Q: The target is an SRPBCC family protein from an Alphaproteobacteria bacterium.

Target sequence: MHRLLHATAGFVVAAVLSCPAQAAVNDAAANGFSVTETAHIAAGPDKVYAELIAPSHWWSAAHSYSKDAANFSLDAKAGGCWTEKLPDGGAVCHLTVTFVDPGKSLVLHGGLGPLSGLGIAGALTYELKAANGGTDITMTYNVGGYLKDGLAAFAPPVDHVLGEQLARLKARIETGSPETK

Starting antibody Fv, numbered sequentially along each chain: VH: EVQLQESGPSLVKPSQTLSLTCSVTGDSDSSYLISWIRKFPGNKLEYMGYIFDDGDTGYHPSLKSRISITRDTSKNQHYLQLSSVTTEDTATYYCANGARDYWGEGTLVTVSA VL: DIVLTQSPATLSVTPGDSVSLSCRASQSVNNLLHWYQQKSHESPRLLIKYASESVSGIPSRFSGSGSGTDFTLSINSVETEDFGMYFCQQSVSSPLTFGGGTKLEIK

The predicted pose of the binder on its target:
């Protein structure tokens, strides 16, 4: 007696076609704060890393001194800079690379944007893990330093900006454009 | 001590641009990060956006296409512009420092034909 | 968006009573929850920051507690100057959001 097993190939549309980037302030105090952003990107870690180290492709010009993302570059080696060129022949080293593991991890140090001119610096960490046919990326920014009235009020705006940039990286990789809806 | 004061028109017609000024006096450290918040009739509060001292901004997603926050560091003034207003933009508008422990007095803006 | 639900909507009390106001978040906000008072024709005033941290110049009868999703503002021995609106606000995730408010009124 042959038993016929009926396998119904159900077409399952993934309910998480655009699992949104998760953005949260982990902690905020007078002497510093911590923020974490996460996303799932539908591409392998090597492709994600290649775009990550090309910030001119995805970082918003609205969050730059020159207002032109083409002025960004990142030298992804220990001691390299995330650089922005300025119109008068000047330059900004926004962050210094302190650790690279290509396709897996990138760590940078410095004060982003409005933080750079204050006695404030942070560690910006990107970690990439292969997952579910794509990459889970985690970005953490831990900031410390001195400000007379404390640093805690800066955490929500910093979280907002960094969450937007991670979403732009995801959109760049998945659609070819960093613009998000 | 820090003082914030909103100023601008109290009546704006639909489809026009609402423009407000926040003037900050006192300790300049408190003006490093300025926020705009509005209170609708019915006591609903909405965080509209912020500006840092270097001009960097962030906006509420529902307002992003219509809002602009700018500053003039020489005058210690911050500006809110909200374009294409409707009667739903009728609210009391406040500026506050980043920690929101100092608020302006607020200014009621009515959007009416 | 993180929704903050405040209860009760209105609380009628006699001066001298002790009261508790509730704020519930739709997801964890850790301890990044703040409380404001707004009296008629005044600007909001920060009362409590980071769930339970006191604010300079605020009377000690105001205190906060909670973490995660459930938060309480307590007023020990309400005074006549305390009547007005009370709002909670989260700063864990953008957009920053406020609760709908609790009106504290005289009985």
């Amino acid at each position: 007696m042959h038993r016929l097993l009926h396998a119904t190939a159900g077409f399952v549309v993934a309910a998480v076609l655009s699992c949104p980037a998760q953005a949260a302030v982990n902690d905020a105090a007078a002497n510093g704060f911590s923020v974490t952003e996460t996303a799932h990107i539908a591409a392998g870690p090597d492709k994600v890393y290649a775009e990550l180290i090309a910030p001119s492709h995805w970082w918003s010009a609205a969050h730059s001194y020159s207002k032109d993302a083409a002025n960004f570059s990142l030298d992804a080696k220990a001691g390299g800079c995330w650089t922005e060129k300025l119109p008068d022949g000047g330059a900004v080293c926004h962050l210094t690379v302190t650790f690279v593991d290509p396709g897996k991890s990138l760590v940078l140090h410095g004060g982003l944007g409005p933080l750079s001119g204050l006695g404030i610096a942070g560690a910006l960490t990107y970690e990439l893990k292969a997952a579910n046919g794509g990459t889970d990326i985690t970005m953490t920014y831990n900031v410390g330093g001195y400000l007379k009235d404390g640093l805690a009020a800066f955490a929500p705006p910093v979280d907002h900006v960094l969450g937007e940039q991670l979403a732009r990286l995801k959109a760049r990789i998945e659609t070819g454009s960093p613009e998000t809806k | 001590e820090v003082q914030l004061q909103e100023s601008g028109p109290s009546l704006v017609k639909p489809s026009q641009t609402l423009s407000l000024t926040c003037s900050v006096t006192g300790d300049s450290d408190s003006s490093y990060l300025i926020s705009w918040i509005r209170k609708f009739p019915g006591n609903k509060l909405e965080y509209m956006g912020y500006i840092f001292d270097d001009g960097d901004t962030g906006y509420h997603p529902s307002l992003k296409s219509r809002i602009s926050i700018t500053r003039d560091t020489s005058k210690n003034q911050h500006y809110l512009q909200l374009s294409s207003v409707t009667t739903e933009d009728t609210a009391t508008y406040y500026c506050a420092n980043g920690a929101r422990d100092y608020w302006g007095e607020g200014t009621l803006v009515t959007v009416s034909a | 968006d993180i929704v903050l639900t405040q209860s009760p909507a209105t609380l009628s009390v006699t001066p001298g009573d002790s009261v508790s106001l509730s704020c519930r978040a739709s997801q964890s906000v850790n301890n990044l929850l703040h409380w404001y008072q707004q009296k008629s024709h005044e600007s909001p005033r920060l009362l409590i920051k980071y769930a339970s941290e006191s604010v300079s110049g605020i009377p000690s009868r105001f205190s906060g507690s909670g973490s995660g999703t459930d938060f309480t503002l307590s007023i020990n021995s309400v005074e006549t100057e305390d009547f007005g609106m009370y709002f909670c606000q989260q700063s864990v995730s953008s957009p920053l959001t406020f609760g709908g408010g609790t009106k504290l009124e005289i009985k």

A: All structures here, and all judgments of whether binding rises, falls or holds, are computed rather than measured.

Q: Heavy-chain Tyr50 lies against target Pro157 and His160 and hydrogen-bonds to the Pro157 backbone, while heavy-chain Asp56 hydrogen-bonds to target His63. Does Tyr50Asn/Asp56Asn make a stronger partner?

A: No, a far weaker one is predicted, and the starting design remains the working design. The variant has no reliable modelled placement, so its contacts are unknown. Losing the ring, the charge or both could be responsible.

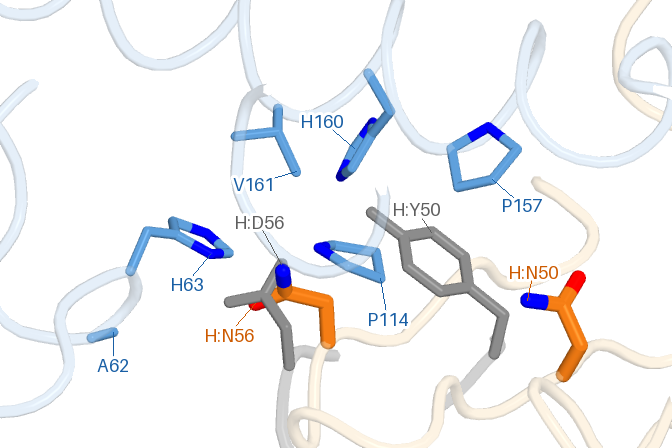
Heavy-chain Tyr50Asn/Asp56Asn near target His63, Pro157 and His160, with old side chains gray, new ones orange and target residues blue. Dashes in these pictures mark polar contacts in a single prediction; the text counts only contacts that most of the models share.

Q: Light-chain Ser94, in CDR-L3, touches and hydrogen-bonds to target His160. Does Ser94Trp leave binding unchanged?

A: No, predicted binding goes up, and this becomes the working design. Tryptophan keeps both interactions, and heavy-chain Tyr50 gains a hydrogen bond to the same histidine. The broad indole probably covers this exposed helix residue better than serine can.

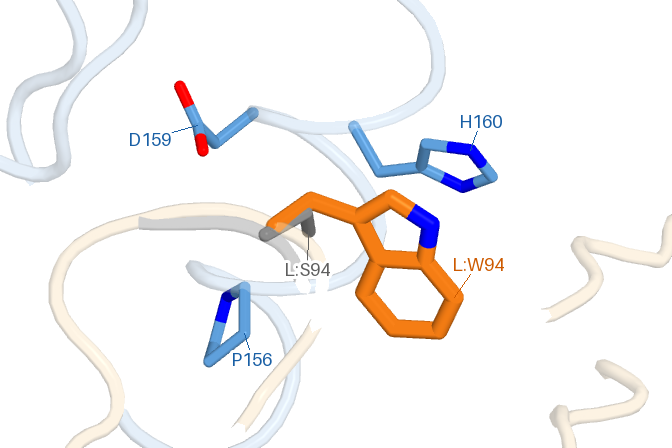
Light-chain Ser94Trp with target Pro156, Asp159 and His160.

Q: Light-chain Asn30 and Val92 both hydrogen-bond to the backbone of target Val25, which Val92 also rests against. How does Asn30Lys/Val92Arg change affinity?

A: It is predicted to raise it, and both substitutions are carried forward. Lys30 bonds to the backbone of target Asn26, while Arg92 keeps the backbone pairing with Val25 and lies against target Ala24. Longer side chains may fit along this strand better, though neither can be credited separately.

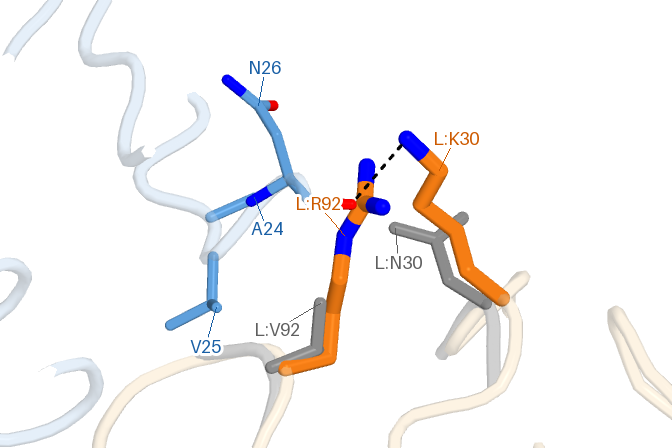
Light-chain Asn30Lys/Val92Arg beside target Ala24, Val25 and Asn26.

Q: Light-chain Leu32, in CDR-L1, sits against target Val25. What would you expect Leu32Asn to do to binding?

A: Weaken it, by the prediction, so leucine stays. Asparagine hydrogen-bonds to the Val25 backbone but gives up the nonpolar contact. That bond probably cannot repay the lost packing and the cost of stripping water from an amide.

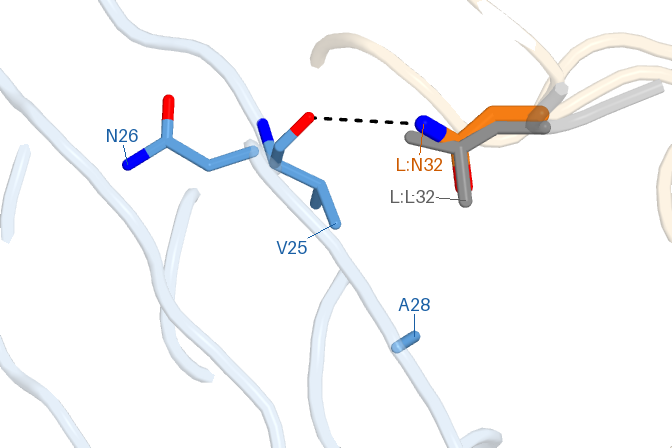
Light-chain Leu32Asn near target Val25, Asn26 and Ala28.

Q: With heavy-chain Tyr50 engaging target Pro157 and His160, and light-chain Leu32 on target Val25, does heavy-chain Tyr50Arg with light-chain Leu32Arg give a stronger partner?

A: No, a much weaker one in the prediction, and it is dropped. No dependable complex emerges. Placing charges at these closely packed sites is a plausible cause, but the blame cannot be divided.

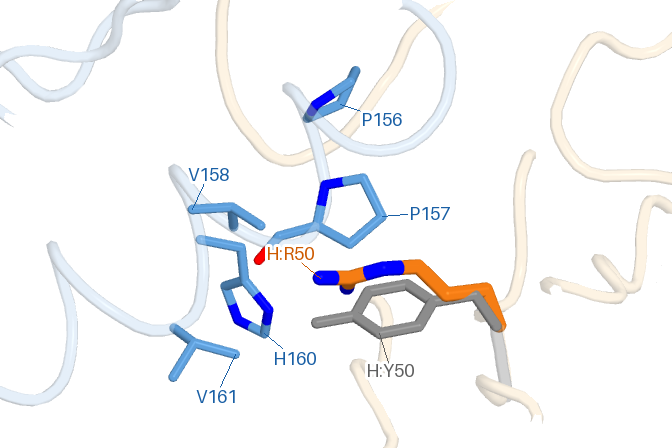
Heavy-chain Tyr50Arg, with the variant overlaid on the earlier design's pose, near target Pro157, His160 and Val161.

Q: Heavy-chain Gly58, in CDR-H2, only grazes target His160. Does Gly58Leu leave binding unchanged?

A: No, computed binding falls sharply, so glycine is kept. Leucine reaches target Pro157 and His160, but elsewhere in the heavy chain Tyr32 leaves target Phe154, Leu33 leaves Pro157, and Tyr50 loses its bond to the Pro157 backbone. The added bulk seems to push established contacts apart.

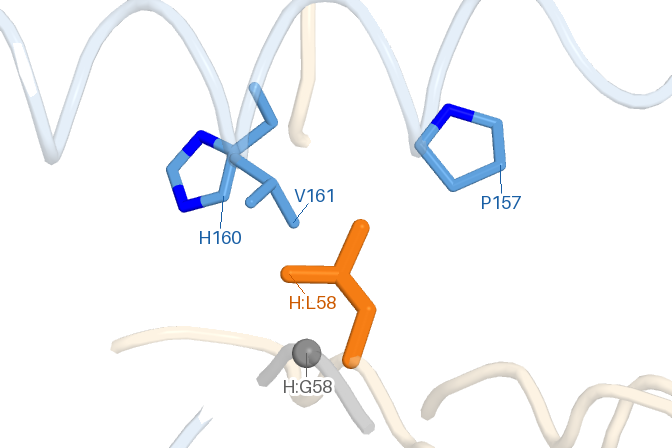
Heavy-chain Gly58Leu with target Pro157, His160 and Val161.

Q: Heavy-chain Tyr32, in CDR-H1, nestles against target Leu118, Leu147 and Phe154. How does Tyr32Glu/Gly58Asp, again replacing that heavy-chain glycine, change affinity?

A: Predicted affinity drops greatly, and neither is adopted. Glu32 retains only Phe154. Asp58 hydrogen-bonds to target His160 but sits near the like charge of target Glu164. An acid in a hydrophobic patch and a side chain where glycine stood could each be costly.

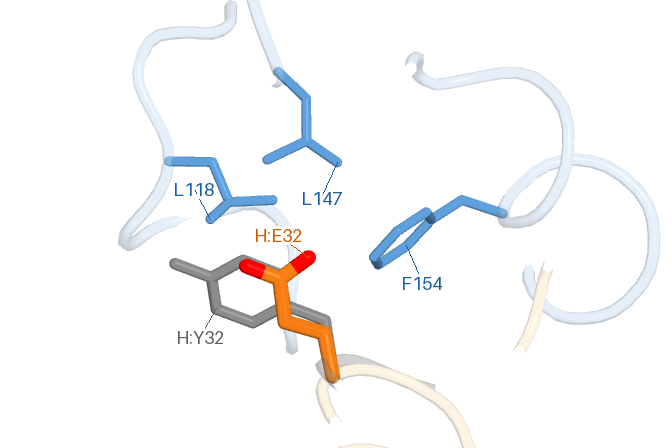
Heavy-chain Tyr32Glu among target Leu118, Leu147 and Phe154.

Q: Light-chain Ser91 just brushes target Val25 and Pro156. What should Ser91Lys do alongside heavy-chain Tyr32Leu, in that same hydrophobic patch?

A: Probably little to predicted binding, so the working design stands. Leu32 holds target Leu147 and Phe154 but not Leu118, Lys91 meets Pro156, and heavy-chain Arg100 gains a salt bridge with target Asp149. A smaller nonpolar residue may suffice in the patch, unless those gains mask a loss.

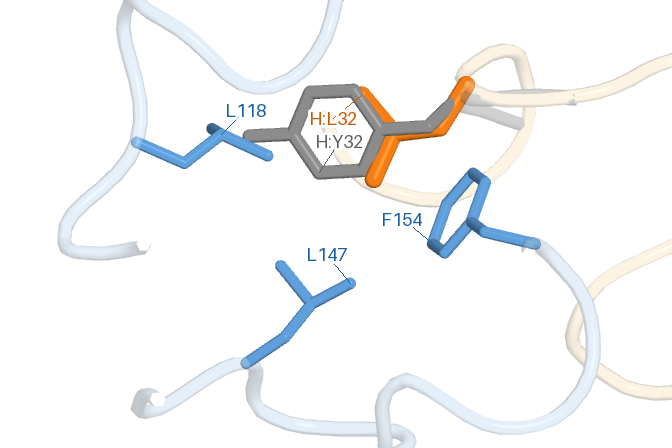
Heavy-chain Tyr32Leu with target Leu118, Leu147 and Phe154.

Q: Heavy-chain Ala99, in CDR-H3, skims target Ala153, and light-chain Ser93 hydrogen-bonds to the backbone of target Ala23. Is the variant with Ala99Asn/Ser93Asn a stronger partner?

A: No, a roughly equivalent one is predicted, and it is not retained. Asn93 preserves serine's bond and Asn99 bonds to the backbone of target Asp149, but light-chain Lys30 loses its bond to target Asn26. The gain and loss may cancel.

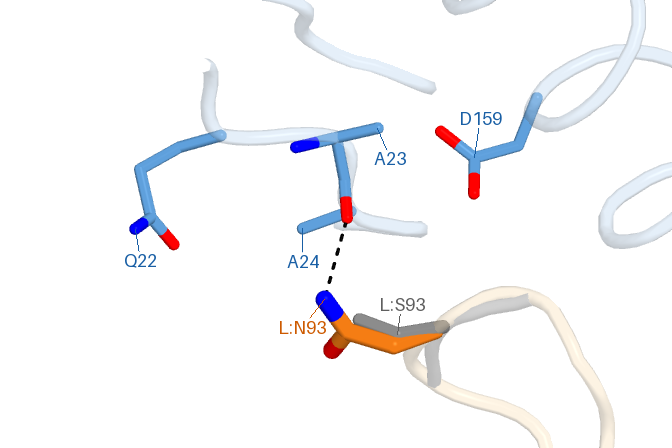
Light-chain Ser93Asn near target Gln22, Ala23 and Ala24.

Q: Heavy-chain Gly58 hardly meets target His160, and light-chain Ser91 hardly meets target Val25 and Pro156. Does Gly58Glu/Ser91Met leave binding unchanged?

A: No, modelled binding goes far down, and both are discarded. Glu58 hydrogen-bonds to target His63 and His160 but approaches the negative target Glu164, and Met91 adds no real contact. Light-chain Lys30 and Arg92 lose backbone bonds to the target strand, and heavy-chain Leu33 leaves target Phe154. Since leucine alone also fares badly at position 58, crowding is a likelier common cause than charge.

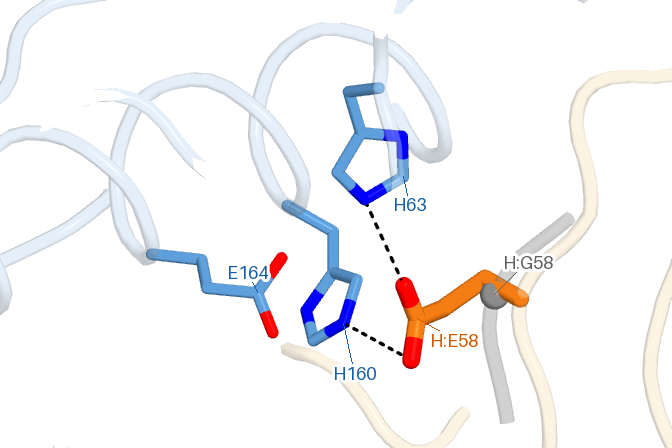
Heavy-chain Gly58Glu with target His63, His160 and Glu164.

Q: Heavy-chain Asp29 lightly touches target Lys148 and Asp149, and heavy-chain Asp56 bonds to target His63. How does Asp29Phe/Asp56Tyr change affinity?

A: It lowers predicted affinity, so both aspartates stay. Phe29 reaches target Leu118 and Leu147. Tyr56 lies on target Ala62, His63 and Val161 and hydrogen-bonds to target Glu164 and Gln165. These richer contacts do not explain the decline, though the lost hydrogen bond to His63 might contribute.

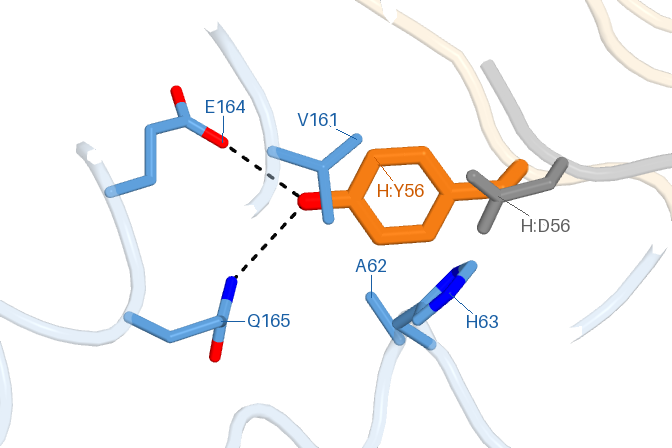
Heavy-chain Asp56Tyr near target Ala62, His63, Val161, Glu164 and Gln165.

Q: In CDR-H2, heavy-chain Asp53 has no consistent target contact, and Thr57 only grazes target His63. What would you expect from Asp53Tyr/Thr57Ala?

A: Stronger predicted binding, and the pair joins the working design. Tyr53 settles on target Pro114 and Leu118 and hydrogen-bonds to the Pro114 backbone, while Ala57 remains marginal. An aromatic ring covering this nonpolar surface is the likely reason, although the substitutions are not tested apart.

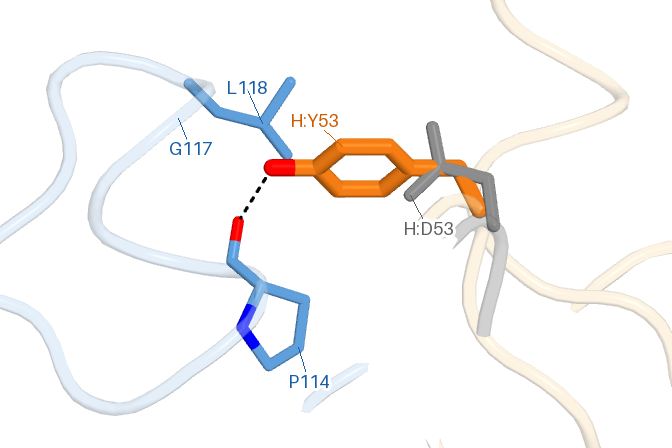
Heavy-chain Asp53Tyr beside target Pro114, Gly117 and Leu118.

Q: Next to that heavy-chain Tyr53, Phe52 spans target Pro114, Phe154 and Pro157. Does Phe52Val/Tyr53Trp make a stronger partner?

A: No, the prediction is a weaker one, and it is set aside. Both new residues contact only Pro114, and the backbone hydrogen bond disappears. Valine is probably too short to bridge the patch, and tryptophan lacks tyrosine's hydroxyl, so either could matter.

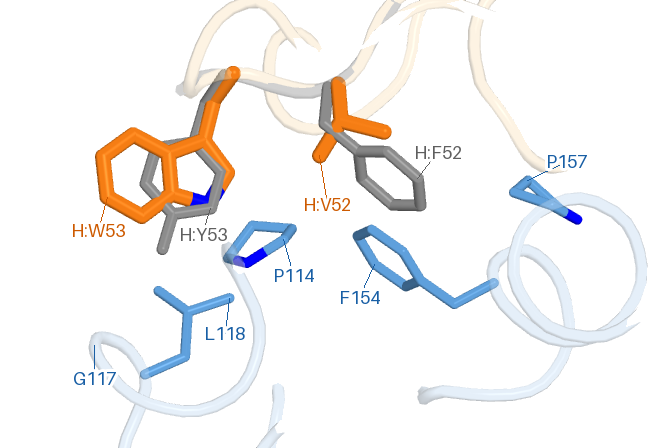
Heavy-chain Phe52Val/Tyr53Trp with target Pro114, Leu118, Phe154 and Pro157.

Q: Heavy-chain Tyr50 lies on target Pro157 and His160, hydrogen-bonding to the latter, and light-chain Tyr50 lies on target Ala28 and Ala152. Does Tyr50Phe in both chains leave binding unchanged?

A: Yes, essentially unchanged in the prediction, and the tyrosines remain. Both rings keep their packing, and only the bond to His160 goes. The rings therefore seem to matter more than the hydroxyls.

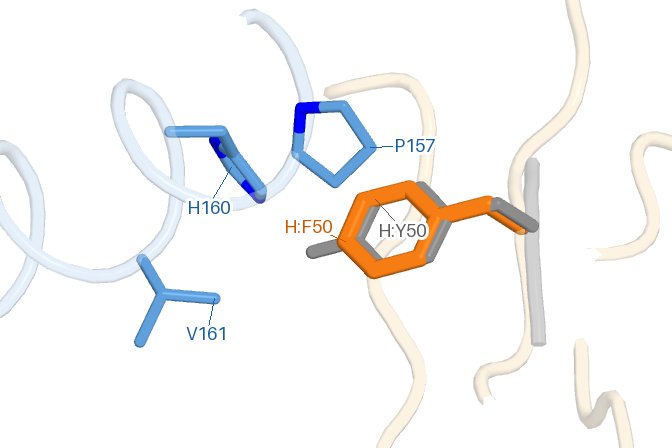
Heavy-chain Tyr50Phe with target Pro157, His160 and Val161.

Q: Light-chain Val29 makes no lasting target contact, while light-chain Trp94 covers and hydrogen-bonds to target His160. How does Val29Ile/Trp94Phe change affinity?

A: Computed affinity stays about level, so the working design is unaltered. Ile29 likewise stays clear of the target, and Phe94 covers His160 without a hydrogen bond. This suggests that tryptophan's advantage over serine comes mainly from its aromatic surface.

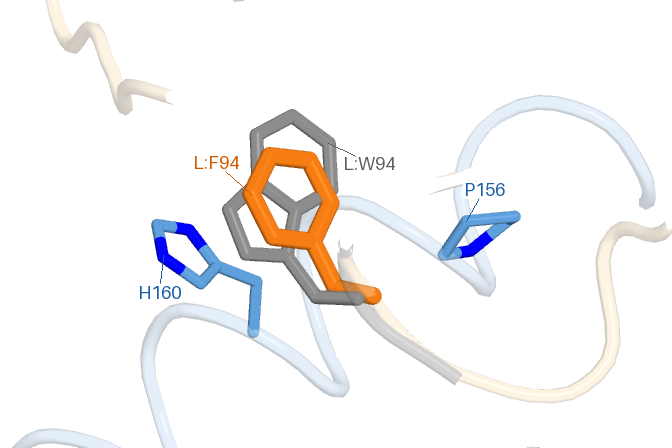
Light-chain Trp94Phe beside target Pro156 and His160.

Q: Light-chain Tyr50 rests on target Ala28 and Ala152, and light-chain Leu96 on target Pro156. What should Tyr50Val/Leu96Ser do to binding?

A: It is expected to weaken it, and is not kept. Neither shorter side chain holds a steady contact with the target. Small alanines and a proline offer little reach of their own, so the binder probably has to supply it.

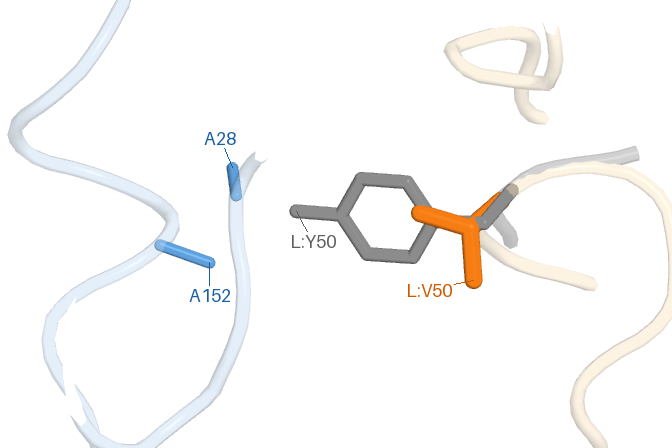
Light-chain Tyr50Val near target Ala28 and Ala152.

Q: Heavy-chain Tyr59 and Gly98 make only glancing contact with target His160 and Ala153, respectively. Does Tyr59Leu/Gly98Ile give a stronger partner?

A: No, a comparable one is predicted, and the working design stands. Leu59 remains peripheral and Ile98 has no stable contact. Heavy-chain Asp29 and Arg100 gain salt bridges with target Lys148 and Asp149, respectively, while heavy-chain Tyr32 leaves target Phe154. These shifts may offset each other.

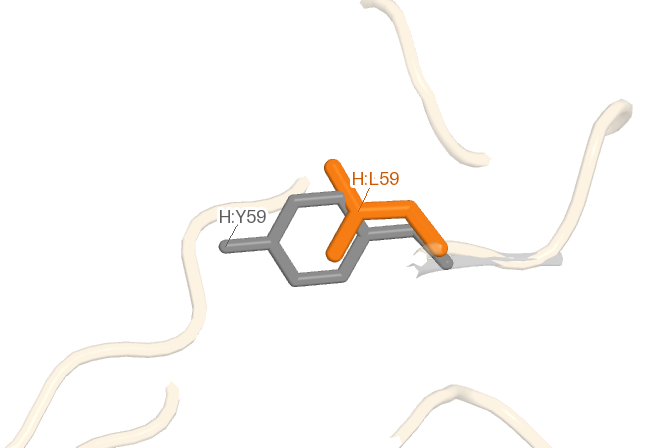
Heavy-chain Tyr59Leu, with no target residue close enough to be drawn.

Q: Which design comes out best overall?

A: The one carrying heavy-chain Asp53Tyr/Thr57Ala and light-chain Asn30Lys/Val92Arg/Ser94Trp. It is predicted to bind far better than the starting design, with a confidently modelled interface.

Final sequence: VH: EVQLQESGPSLVKPSQTLSLTCSVTGDSDSSYLISWIRKFPGNKLEYMGYIFYDGDAGYHPSLKSRISITRDTSKNQHYLQLSSVTTEDTATYYCANGARDYWGEGTLVTVSA VL: DIVLTQSPATLSVTPGDSVSLSCRASQSVKNLLHWYQQKSHESPRLLIKYASESVSGIPSRFSGSGSGTDFTLSINSVETEDFGMYFCQQSRSWPLTFGGGTKLEIK

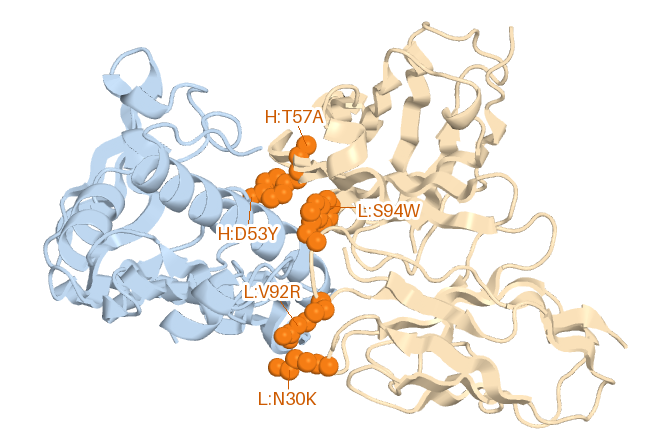
The whole final complex, with the target pale blue, the binder pale orange and side chains that differ from the start as orange spheres.

Q: What does this target want from a binder?

A: The predictions favor aromatic and nonpolar cover over its helical surface. Heavy-chain Phe52 and Tyr53 cover target Pro114 and nearby hydrophobic residues, while heavy-chain Tyr32, or possibly leucine, meets target Leu147 and Phe154. Target His160 suits aromatic rings at heavy-chain 50 and light-chain 94, apparently without needing their hydrogen bonds. Light-chain 50 and 96 seem to need enough length to reach target Ala152 and Pro156.

Along the target strand from Ala23 to Asn26, the predictions favor backbone hydrogen bonds from light-chain Lys30, Arg92 and Ser93, with nonpolar light-chain Leu32 against target Val25. At the edges, the best design keeps heavy-chain Asp56 bonded to target His63, and has salt bridges from heavy-chain Asp27 to target Lys148 and heavy-chain Lys64 to target Glu164.

They argue against replacing heavy-chain Gly58, shortening the main packing residues, or putting polar and charged groups in their place. Extra contacts do not by themselves improve predicted binding, especially when they displace existing ones.